Student: The target is an SCP2 domain-containing protein from Brevibacillus. The site mixes greasy side chains with acidic ones across helix, strand and loop, so how can an antibody cover the first kind without burying unpartnered charges?

The target sequence is: MTVQETMAALADKINANPAGLEGLRAVFHFQLKDSGLFQITFSENAVSVVEGGPDEAACILEMSDSNFIKLVRGELNPTMAFMMGKLKVKGDLGLSLKLQSILQKYQ

The starting Fv is: VH: EVQLVQSGAELKKPGESLKISCKASGYRSTNYYIVWVRQMPGEGLEWMGSIYVGNSDTRYSLSFEGRVTFSVDKSTTTAYLQWSSLKVSDSAIYYCARNGRVIYAKGFKNPWGQGTLVTVSS VL: DIVMTQSPSSLSASVGDRVTITCRASQSIGSYLNWYQQKPGKAPKVLIYAASRLNSGIPSRFSGSGSGSHFTLTISSLQPEDFATYYCQENLSKERLTFGQGTKVEIK

Backbone model:
């Protein structure tokens, strides 16, 4: 699956059963090595995904495309990836932890 | 909430210059394109070109290259569309929009400004 | 440049009718196609994105299908508020918006 397909599938899962968001309201940027910049927005118990970063993000995550796909599938340990420099986080680290918790619920 | 707010209607004569604005209200990001779209009376939507807010990179459609100038003021997050010499045929509604490839649009706001009516008549 | 061709240019229909509008691209655009609705004096509104995905707040009577170069917008049961002009728009390029010429849906 491509990055775009992975994001769309994740958004479908979340929006079909959004209770796992627990009211999260945040904008994330994902800077992916080969696919470029994507924005994921959580608002009003829903998620939206666009290419680019049209809104200001509270949390920016940088990683390879393959590590992004593994992260969504639950095949990447985010703590280990962060310690090894495979996952870089800028901005609100607390939001990155909330995002990891949410991703686990939808794996 | 993020909105694109365009400047008010303009009544001009042929040969006059004009600069209209499109302000991105409610956010600080510069990581997007603003596109300009013309709609002539009773006609469809026509892409004029785009500008990347972050670095002012511009691209014009062939129909508008040399006829208009796009610019952006990053400090106010305002994009501008400008003519040096208006023609009667420039009479139209001009829209700005944030361009981005939408992968999943749950909770999205309309990415278009409200439009600016430009009337050019002798 | 990509040329987007809509058909029909206009149509007349009654409330409750099923309406189908088609859009053809001059080259393959995958699923990078949006459908817009525009009412007089208002900015265009996104109905459908990525060829088939319904935008938030859009009634389920609207649906989109197709990929590659042939796309369809369907309104399953036309309502009074659906009388408007509809545009397809390719979204293959991040910088460019190429529109079809529009389809005006009028009350019979």
């Amino acid at each position: 699956m491509t990055v775009q397909e992975t994001m769309a599938a994740l958004a479908d899962k979340i929006n079909a059963n959004p209770a796992g968001l627990e009211g999260l309201r945040a904008v994330f940027h994902f800077q992916l090595k080969d696919s470029g910049l994507f924005q994921i927005t959580f608002s009003e118990n829903a998620v939206s995904v666009v290419e680019g970063g049209p809104d200001e993000a509270a949390c920016i995550l940088e990683m390879s495309d393959s590590n992004f796909i593994k992260l969504v599938r639950g095949e990447l340990n985010p703590t280990m990836a962060f310690m090894m420099g495979k996952l870089k986080v800028k901005g609100d680290l607390g939001l990155s932890l909330k995002l990891q918790s949410i991703l686990q619920k939808y794996q | 909430e993020v909105q694109l707010v365009q400047s008010g209607a303009e009544l001009k004569k042929p040969g006059e210059s004009l600069k209209i604005s499109c302000k991105a209200s409610g956010y600080r990001s510069t990581n997007y394109y603003i596109v300009w779209v013309r709609q002539m009376p009773g006609e469809g939507l026509e892409w004029m070109g785009s500008i990347y807010v972050g670095n002012s990179d511009t691209r014009y459609s062939l129909s508008f290259e040399g006829r208009v100038t796009f610019s952006v003021d990053k400090s106010t997050t305002t994009a501008y569309l400008q003519w040096s010499s208006l023609k009667v045929s420039d009479s139209a509604i001009y829209y700005c929009a944030r361009n981005g490839r939408v992968i999943y649009a749950k909770g999205f706001k309309n990415p278009w400004g409200q439009g600016t009516l430009v009337t050019v008549s002798s | 440049d990509i040329v987007m061709t809509q058909s029909p240019s206009s149509l007349s229909a009654s409330v409750g009718d099923r309406v189908t509008i088609t859009c053809r691209a001059s080259q393959s655009i995958g699923s990078y196609l949006n459908w817009y609705q525009q009412k007089p004096g208002k900015a265009p509104k996104v109905l459908i994105y990525a060829a088939s995905r319904l935008n938030s707040g859009i009634p389920s009577r609207f649906s989109g299908s197709g990929s590659g170069s042939h796309f369809t917008l369907t309104i399953s049961s036309l309502q009074p508020e659906d009388f408007a002009t509809y545009y397809c728009q390719e979204n293959l390029s991040k910088e460019r918006l190429t529109f079809g010429q529009g389809t005006k849906v009028e009350i019979k």

Tutor: We can follow that through the edits, numbering each chain sequentially instead of by an antibody scheme. All the structures and binding effects here are computed, and none is measured.

Student: The first step is VH Y104V, in CDR-H3. What happens?

Tutor: It is a far better predicted binder and becomes the working design. The starting Fv cannot be placed reliably on the target. Now VH Val104 rests against the target's helical Ala8 and Ala11, and its backbone hydrogen-bonds to that of target Val49. A compact side chain probably lets the loop get close enough to pair with the strand.

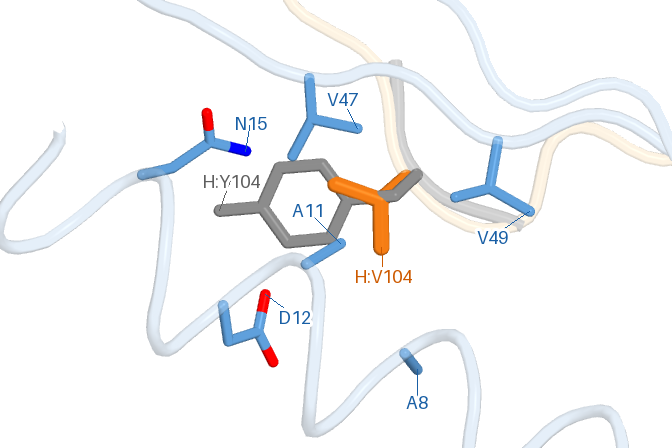
VH Y104V, with the old side chain gray, the new one orange and target residues, including Ala8, Ala11 and Val49, blue. These views use one predicted model apiece and draw its polar contacts as dashes; the text follows the consensus of the predictions, so the two can differ.

Student: What about VH V104F at the same position?

Tutor: The calculation strongly disfavors it, so valine stays. The helix contacts and backbone pairing give way to an uncertain placement. Since tyrosine and phenylalanine both fare poorly, the likely trouble is the bulk of the ring.

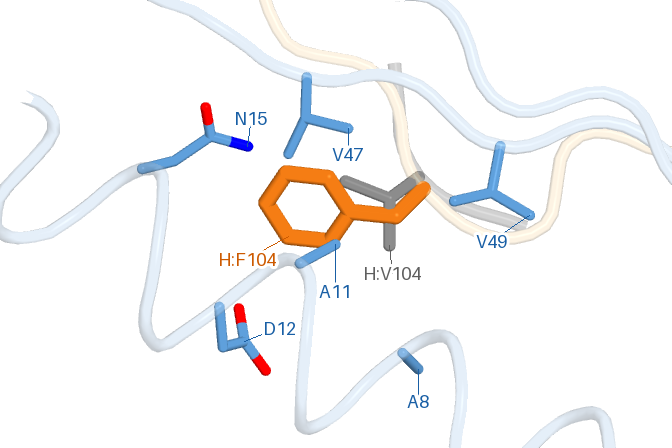
VH V104F beside target Ala8, Ala11 and Val49.

Student: How does VH R28V, in CDR-H1, fare?

Tutor: It ranks far higher and is carried forward. VH Arg28 lies against target Glu56, whereas valine only grazes the target loop from Pro54 to Glu56. The gains are next door: VH Tyr27 pairs its backbone with that of Glu56, and VH Ser29 trades packing on Asp55 for hydrogen bonds to the Pro54 backbone. Removing the long arginine seems to let the loops settle together.

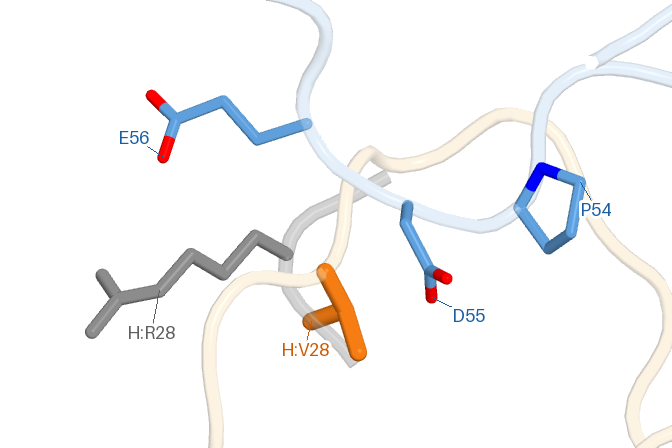
VH R28V with target Pro54, Asp55 and Glu56.

Student: And VH G100I, in CDR-H3?

Tutor: It ranks about the same and is not kept. Glycine has no lasting target contact, while isoleucine meets target Val50 and Pro54, and VL Tyr32 gains a hydrogen bond to target Glu51. However, VH Asn31 leaves target Leu37 and Gly53, and VH Arg98 comes off Pro54. The gains and losses may cancel.

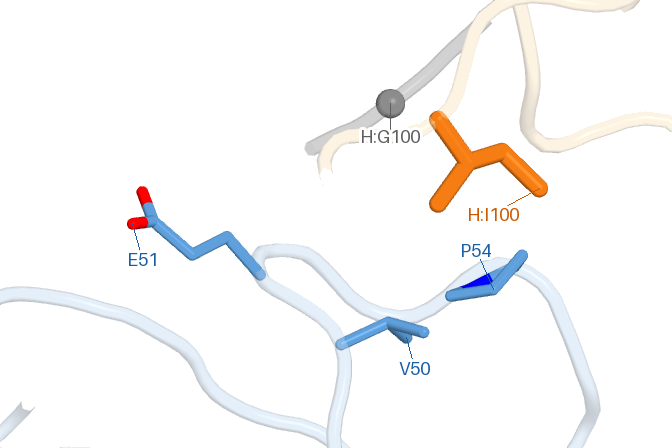
VH G100I with target Val50, Glu51 and Pro54.

Student: What does VH S29L do in CDR-H1?

Tutor: It is expected to be a much weaker binder, so serine stays. VH Ser29 hydrogen-bonds to the backbone of target Gly53 and Pro54. Leucine has no hydroxyl and leans on target Asp55 instead. The bond from VH Tyr27 to target Glu56 also goes, as does packing of VH Asn31 on Gly53 and VH Val104 on Val49, suggesting a disturbance that spreads.

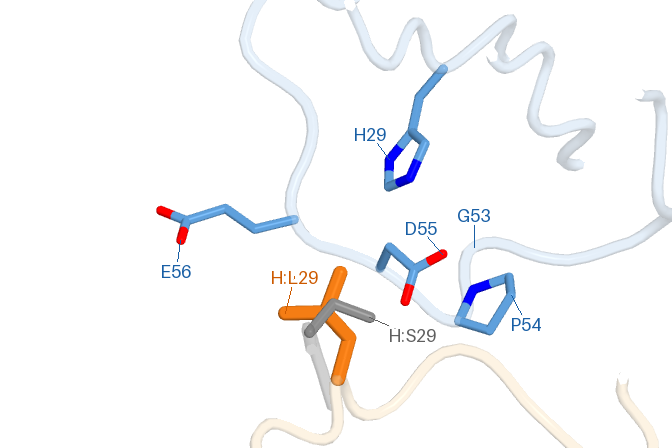
VH S29L near target Gly53, Pro54, Asp55 and Glu56.

Student: And VH R98M, at the base of CDR-H3?

Tutor: That ranks far lower and is dropped. VH Arg98 lies against target Pro54 and forms a salt bridge with Asp55, while uncharged methionine holds neither. VH Ser29 also loses its bonds to Pro54. The arginine plausibly both partners the acid and steadies this target loop.

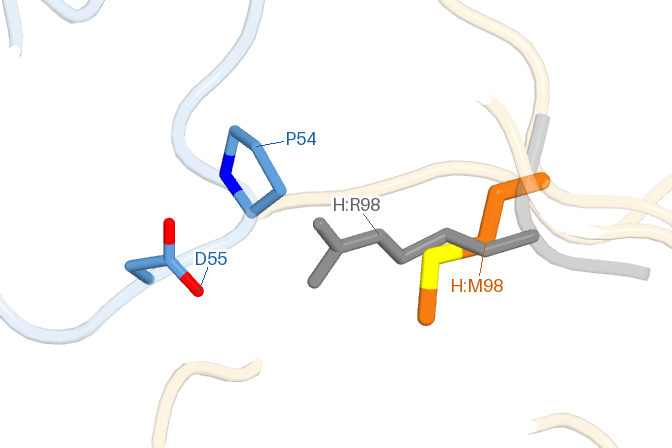
VH R98M with target Pro54 and Asp55.

Student: What if VH S29R comes with VH F108L, in CDR-H3?

Tutor: The pair makes a much poorer predicted binder, and neither is kept. VH Arg29 lies along target Pro54, Asp55 and Glu56 without serine's hydrogen bonds, and VH Tyr27 again loses its backbone bond. VH Leu108 gives up phenylalanine's contacts with target Val50 and Pro54. Either edit could be responsible.

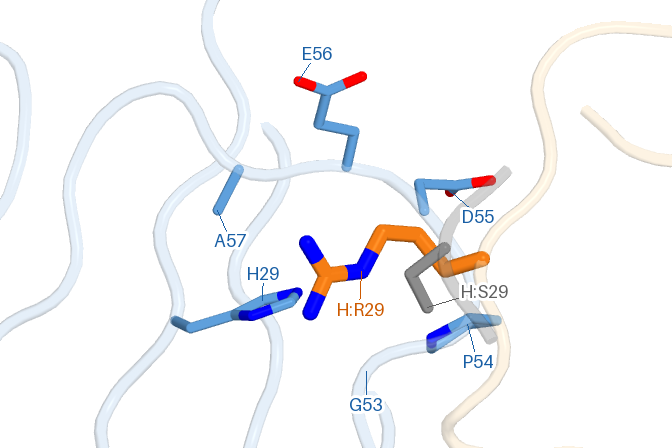
VH S29R with target Gly53, Pro54, Asp55 and Glu56.

Student: How about VH N31Y, in CDR-H1, together with VH F108L?

Tutor: Predicted binding is essentially unchanged, and the working design stands. VH Tyr31 keeps asparagine's contacts with target Leu37 and Gly53 and adds His29. VH Leu108 touches target Ser48 and Val50 instead of Val50 and Pro54. Leucine is tolerable in this company, which casts suspicion on S29R in the previous step, although the tyrosine could be offsetting a cost.

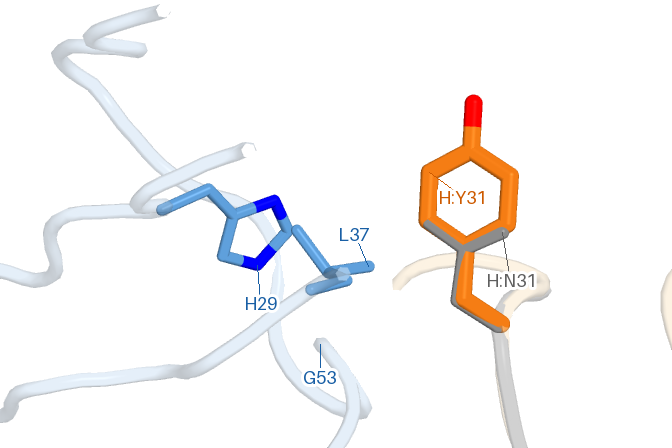
VH N31Y with target His29, Leu37 and Gly53.

Student: What happens with VH S29Y alone?

Tutor: It is heavily disfavored by the calculation and set aside. Tyrosine finds no stable contact to replace serine's hydrogen bonds. VH Val28 now meets target Asp55, but VH Tyr27 loses Glu56 and VH Asn31 loses Leu37 and Gly53. A hydroxyl on a large ring apparently cannot stand in for one near the backbone.

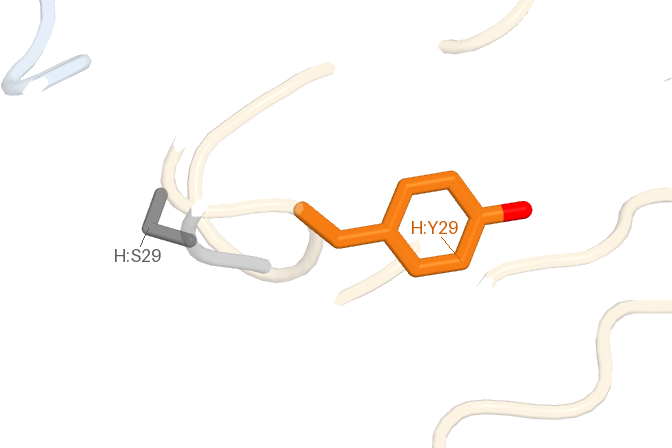
VH S29Y, with the old binder laid onto the new pose and no target residue near enough to draw.

Student: And VH S29T with VL K94R, in CDR-L3?

Tutor: This design ranks far lower, so both are discarded. Threonine retains serine's hydrogen bonds and presses on target Pro54 and Asp55, yet the VH Tyr27 bond disappears, along with packing of VH Val104 on target Val49 and VH Phe108 on Val50. VL Arg94 also lacks lysine's salt bridge to target Glu51. Threonine's extra methyl may crowd the loop, but the two effects cannot be separated.

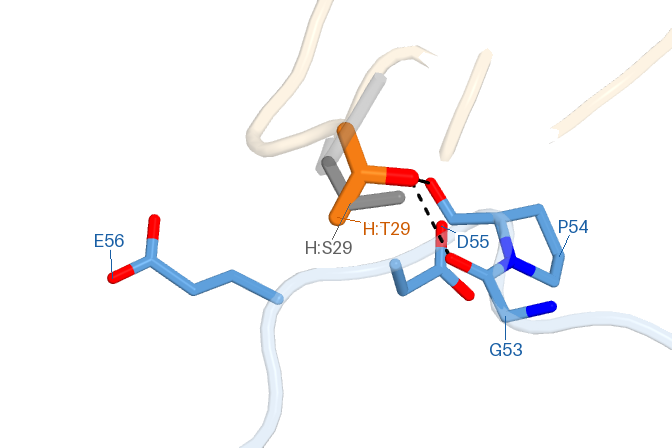
VH S29T with target Gly53, Pro54, Asp55 and Glu56.

Student: What comes of VH V102R, in CDR-H3?

Tutor: It is a far poorer predicted binder, and valine remains. VH Val102 sits against target Val50, whereas with arginine no dependable complex emerges. A long, charged side chain probably suits this nonpolar spot on the strand badly, despite the acids nearby.

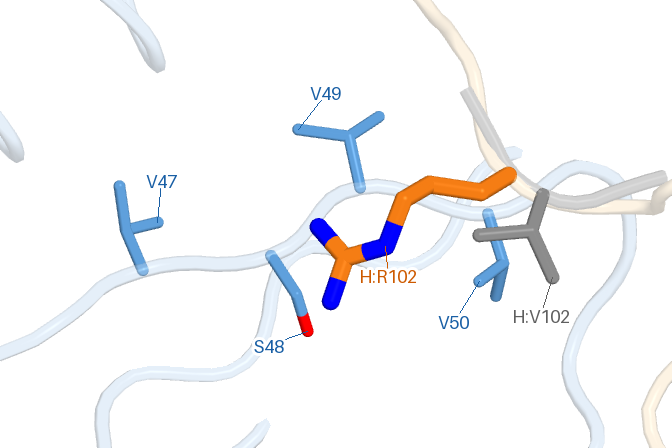
VH V102R with target Val47, Ser48, Val49 and Val50.

Student: How about VH F108Y with VL N55Q, in CDR-L2?

Tutor: The calculation favors this pair, and both join the working design. VH Tyr108 keeps the contact with target Val50 but not Pro54. VL residue 55 has no persistent target contact before or after, and VL Lys94 loses its salt bridge to target Glu51. These contacts do not explain the gain, and neither edit can be credited alone.

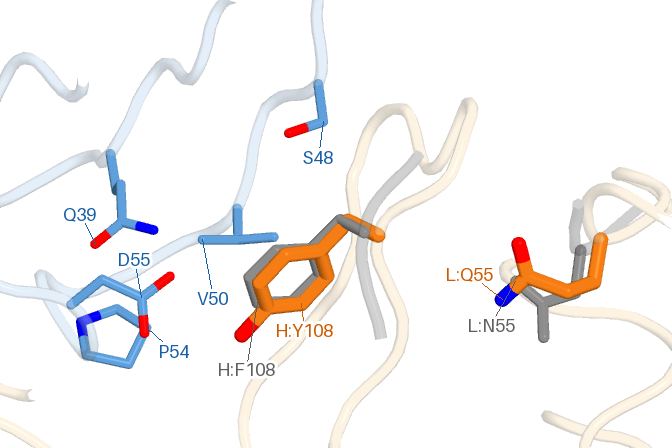
VH F108Y and VL N55Q with target Gln39, Ser48, Val50, Pro54 and Asp55.

Student: What about VH V104N with VH A105Y, both in CDR-H3?

Tutor: A much weaker binder is expected, so neither is adopted. Beforehand, VH Val104 fits against target Ala8, Ala11 and Val49, and VH Ala105 just brushes Ser48. Afterwards, the Fv has no reliable placement. A polar amide on a greasy patch could be the cause, as could the added ring.

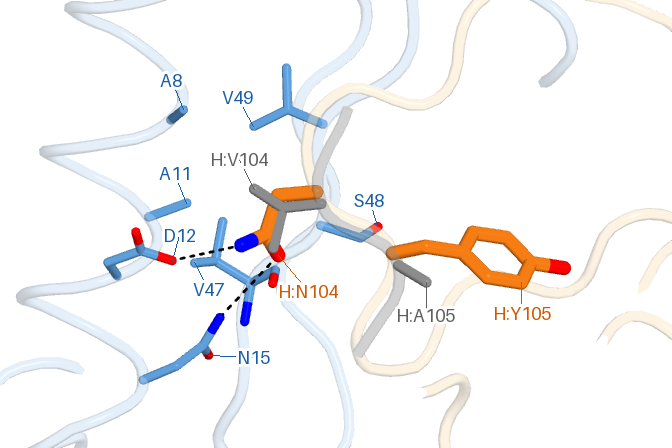
VH V104N and A105Y with target Ala8, Ala11, Ser48 and Val49.

Student: And VH I103H, in the same loop?

Tutor: It ranks far lower, and isoleucine is retained. VH Ile103 reaches target Gln4 and Ala8 on the helix and Phe38, Val49 and Glu51 on the strands, while pairing its backbone with Val49. With histidine the binding mode is unresolved. A flat, more polar ring likely fills the space between helix and sheet poorly.

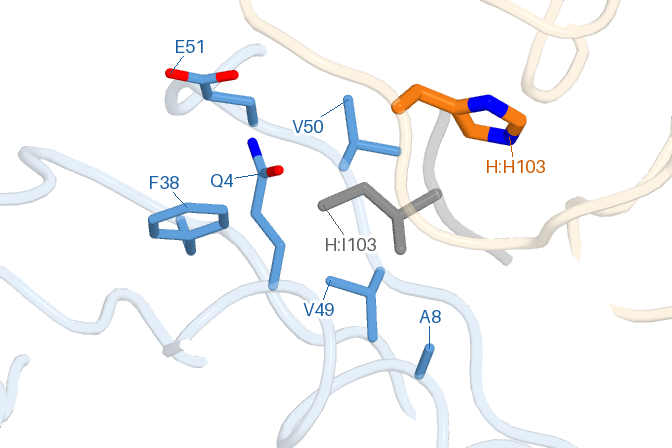
VH I103H with target Gln4, Ala8, Phe38, Val49 and Glu51.

Student: What does VH Y27T, in CDR-H1, do together with VH V102P?

Tutor: The pair ranks lower and is not kept. VH Thr27 preserves the backbone bond to target Glu56, but VH Pro102 only skims target Val49 and Val50, where valine packs against Val50. Proline's constrained backbone may fit poorly beside the strand, though losing the tyrosine ring could also matter.

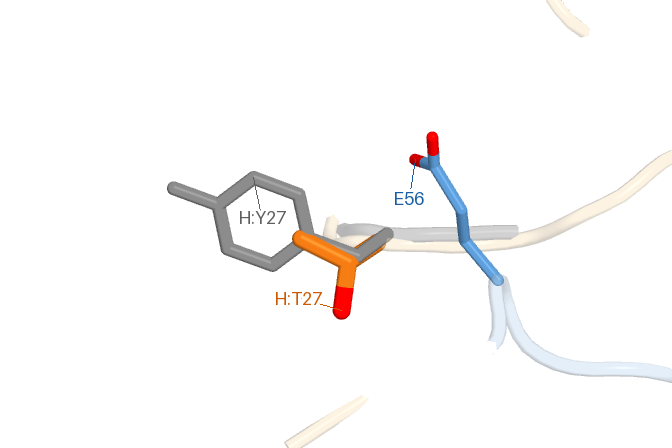
VH Y27T with target Glu56.

Student: Which design comes out best overall?

Tutor: The one carrying VH R28V, Y104V and F108Y with VL N55Q. It is a far better predicted binder than the start, with a confidently modelled interface.

Its sequence is: VH: EVQLVQSGAELKKPGESLKISCKASGYVSTNYYIVWVRQMPGEGLEWMGSIYVGNSDTRYSLSFEGRVTFSVDKSTTTAYLQWSSLKVSDSAIYYCARNGRVIVAKGYKNPWGQGTLVTVSS VL: DIVMTQSPSSLSASVGDRVTITCRASQSIGSYLNWYQQKPGKAPKVLIYAASRLQSGIPSRFSGSGSGSHFTLTISSLQPEDFATYYCQENLSKERLTFGQGTKVEIK

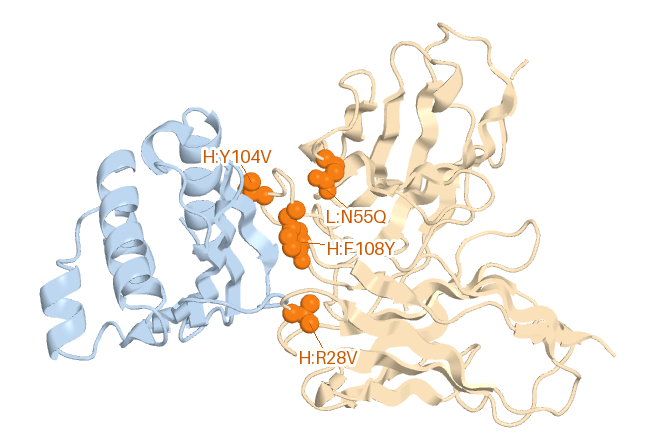
The whole final complex, with the target pale blue, the binder pale orange and side chains that differ from the start as orange spheres.

Student: So what does this target want from a binder?

Tutor: The predictions favor backbone pairing supported by branched, nonpolar side chains. CDR-H3 pairs with target Val49 and Glu51, with VH Val102 on Val50, VH Ile103 between helix and sheet, and VH Val104 against the helical alanines. VH Tyr108 also covers Val50. In CDR-H1 they favor compact Val28 and small, hydrogen-bonding Ser29, with the Tyr27 backbone reaching target Glu56.

Acids find specific partners in the model: VH Arg98 meets target Asp55, VH Arg101 meets Glu51, and VL Arg53 meets Asp12, though only the first is probed by an edit. The predictions argue against aromatic rings at VH 104, histidine at VH 103, bulky residues at VH 29 and removing the charge at VH 98. They also disfavor arginine at VH 28 or 102, so positive charge appears useful only where it lines up with an acid and leaves the backbone pairing intact.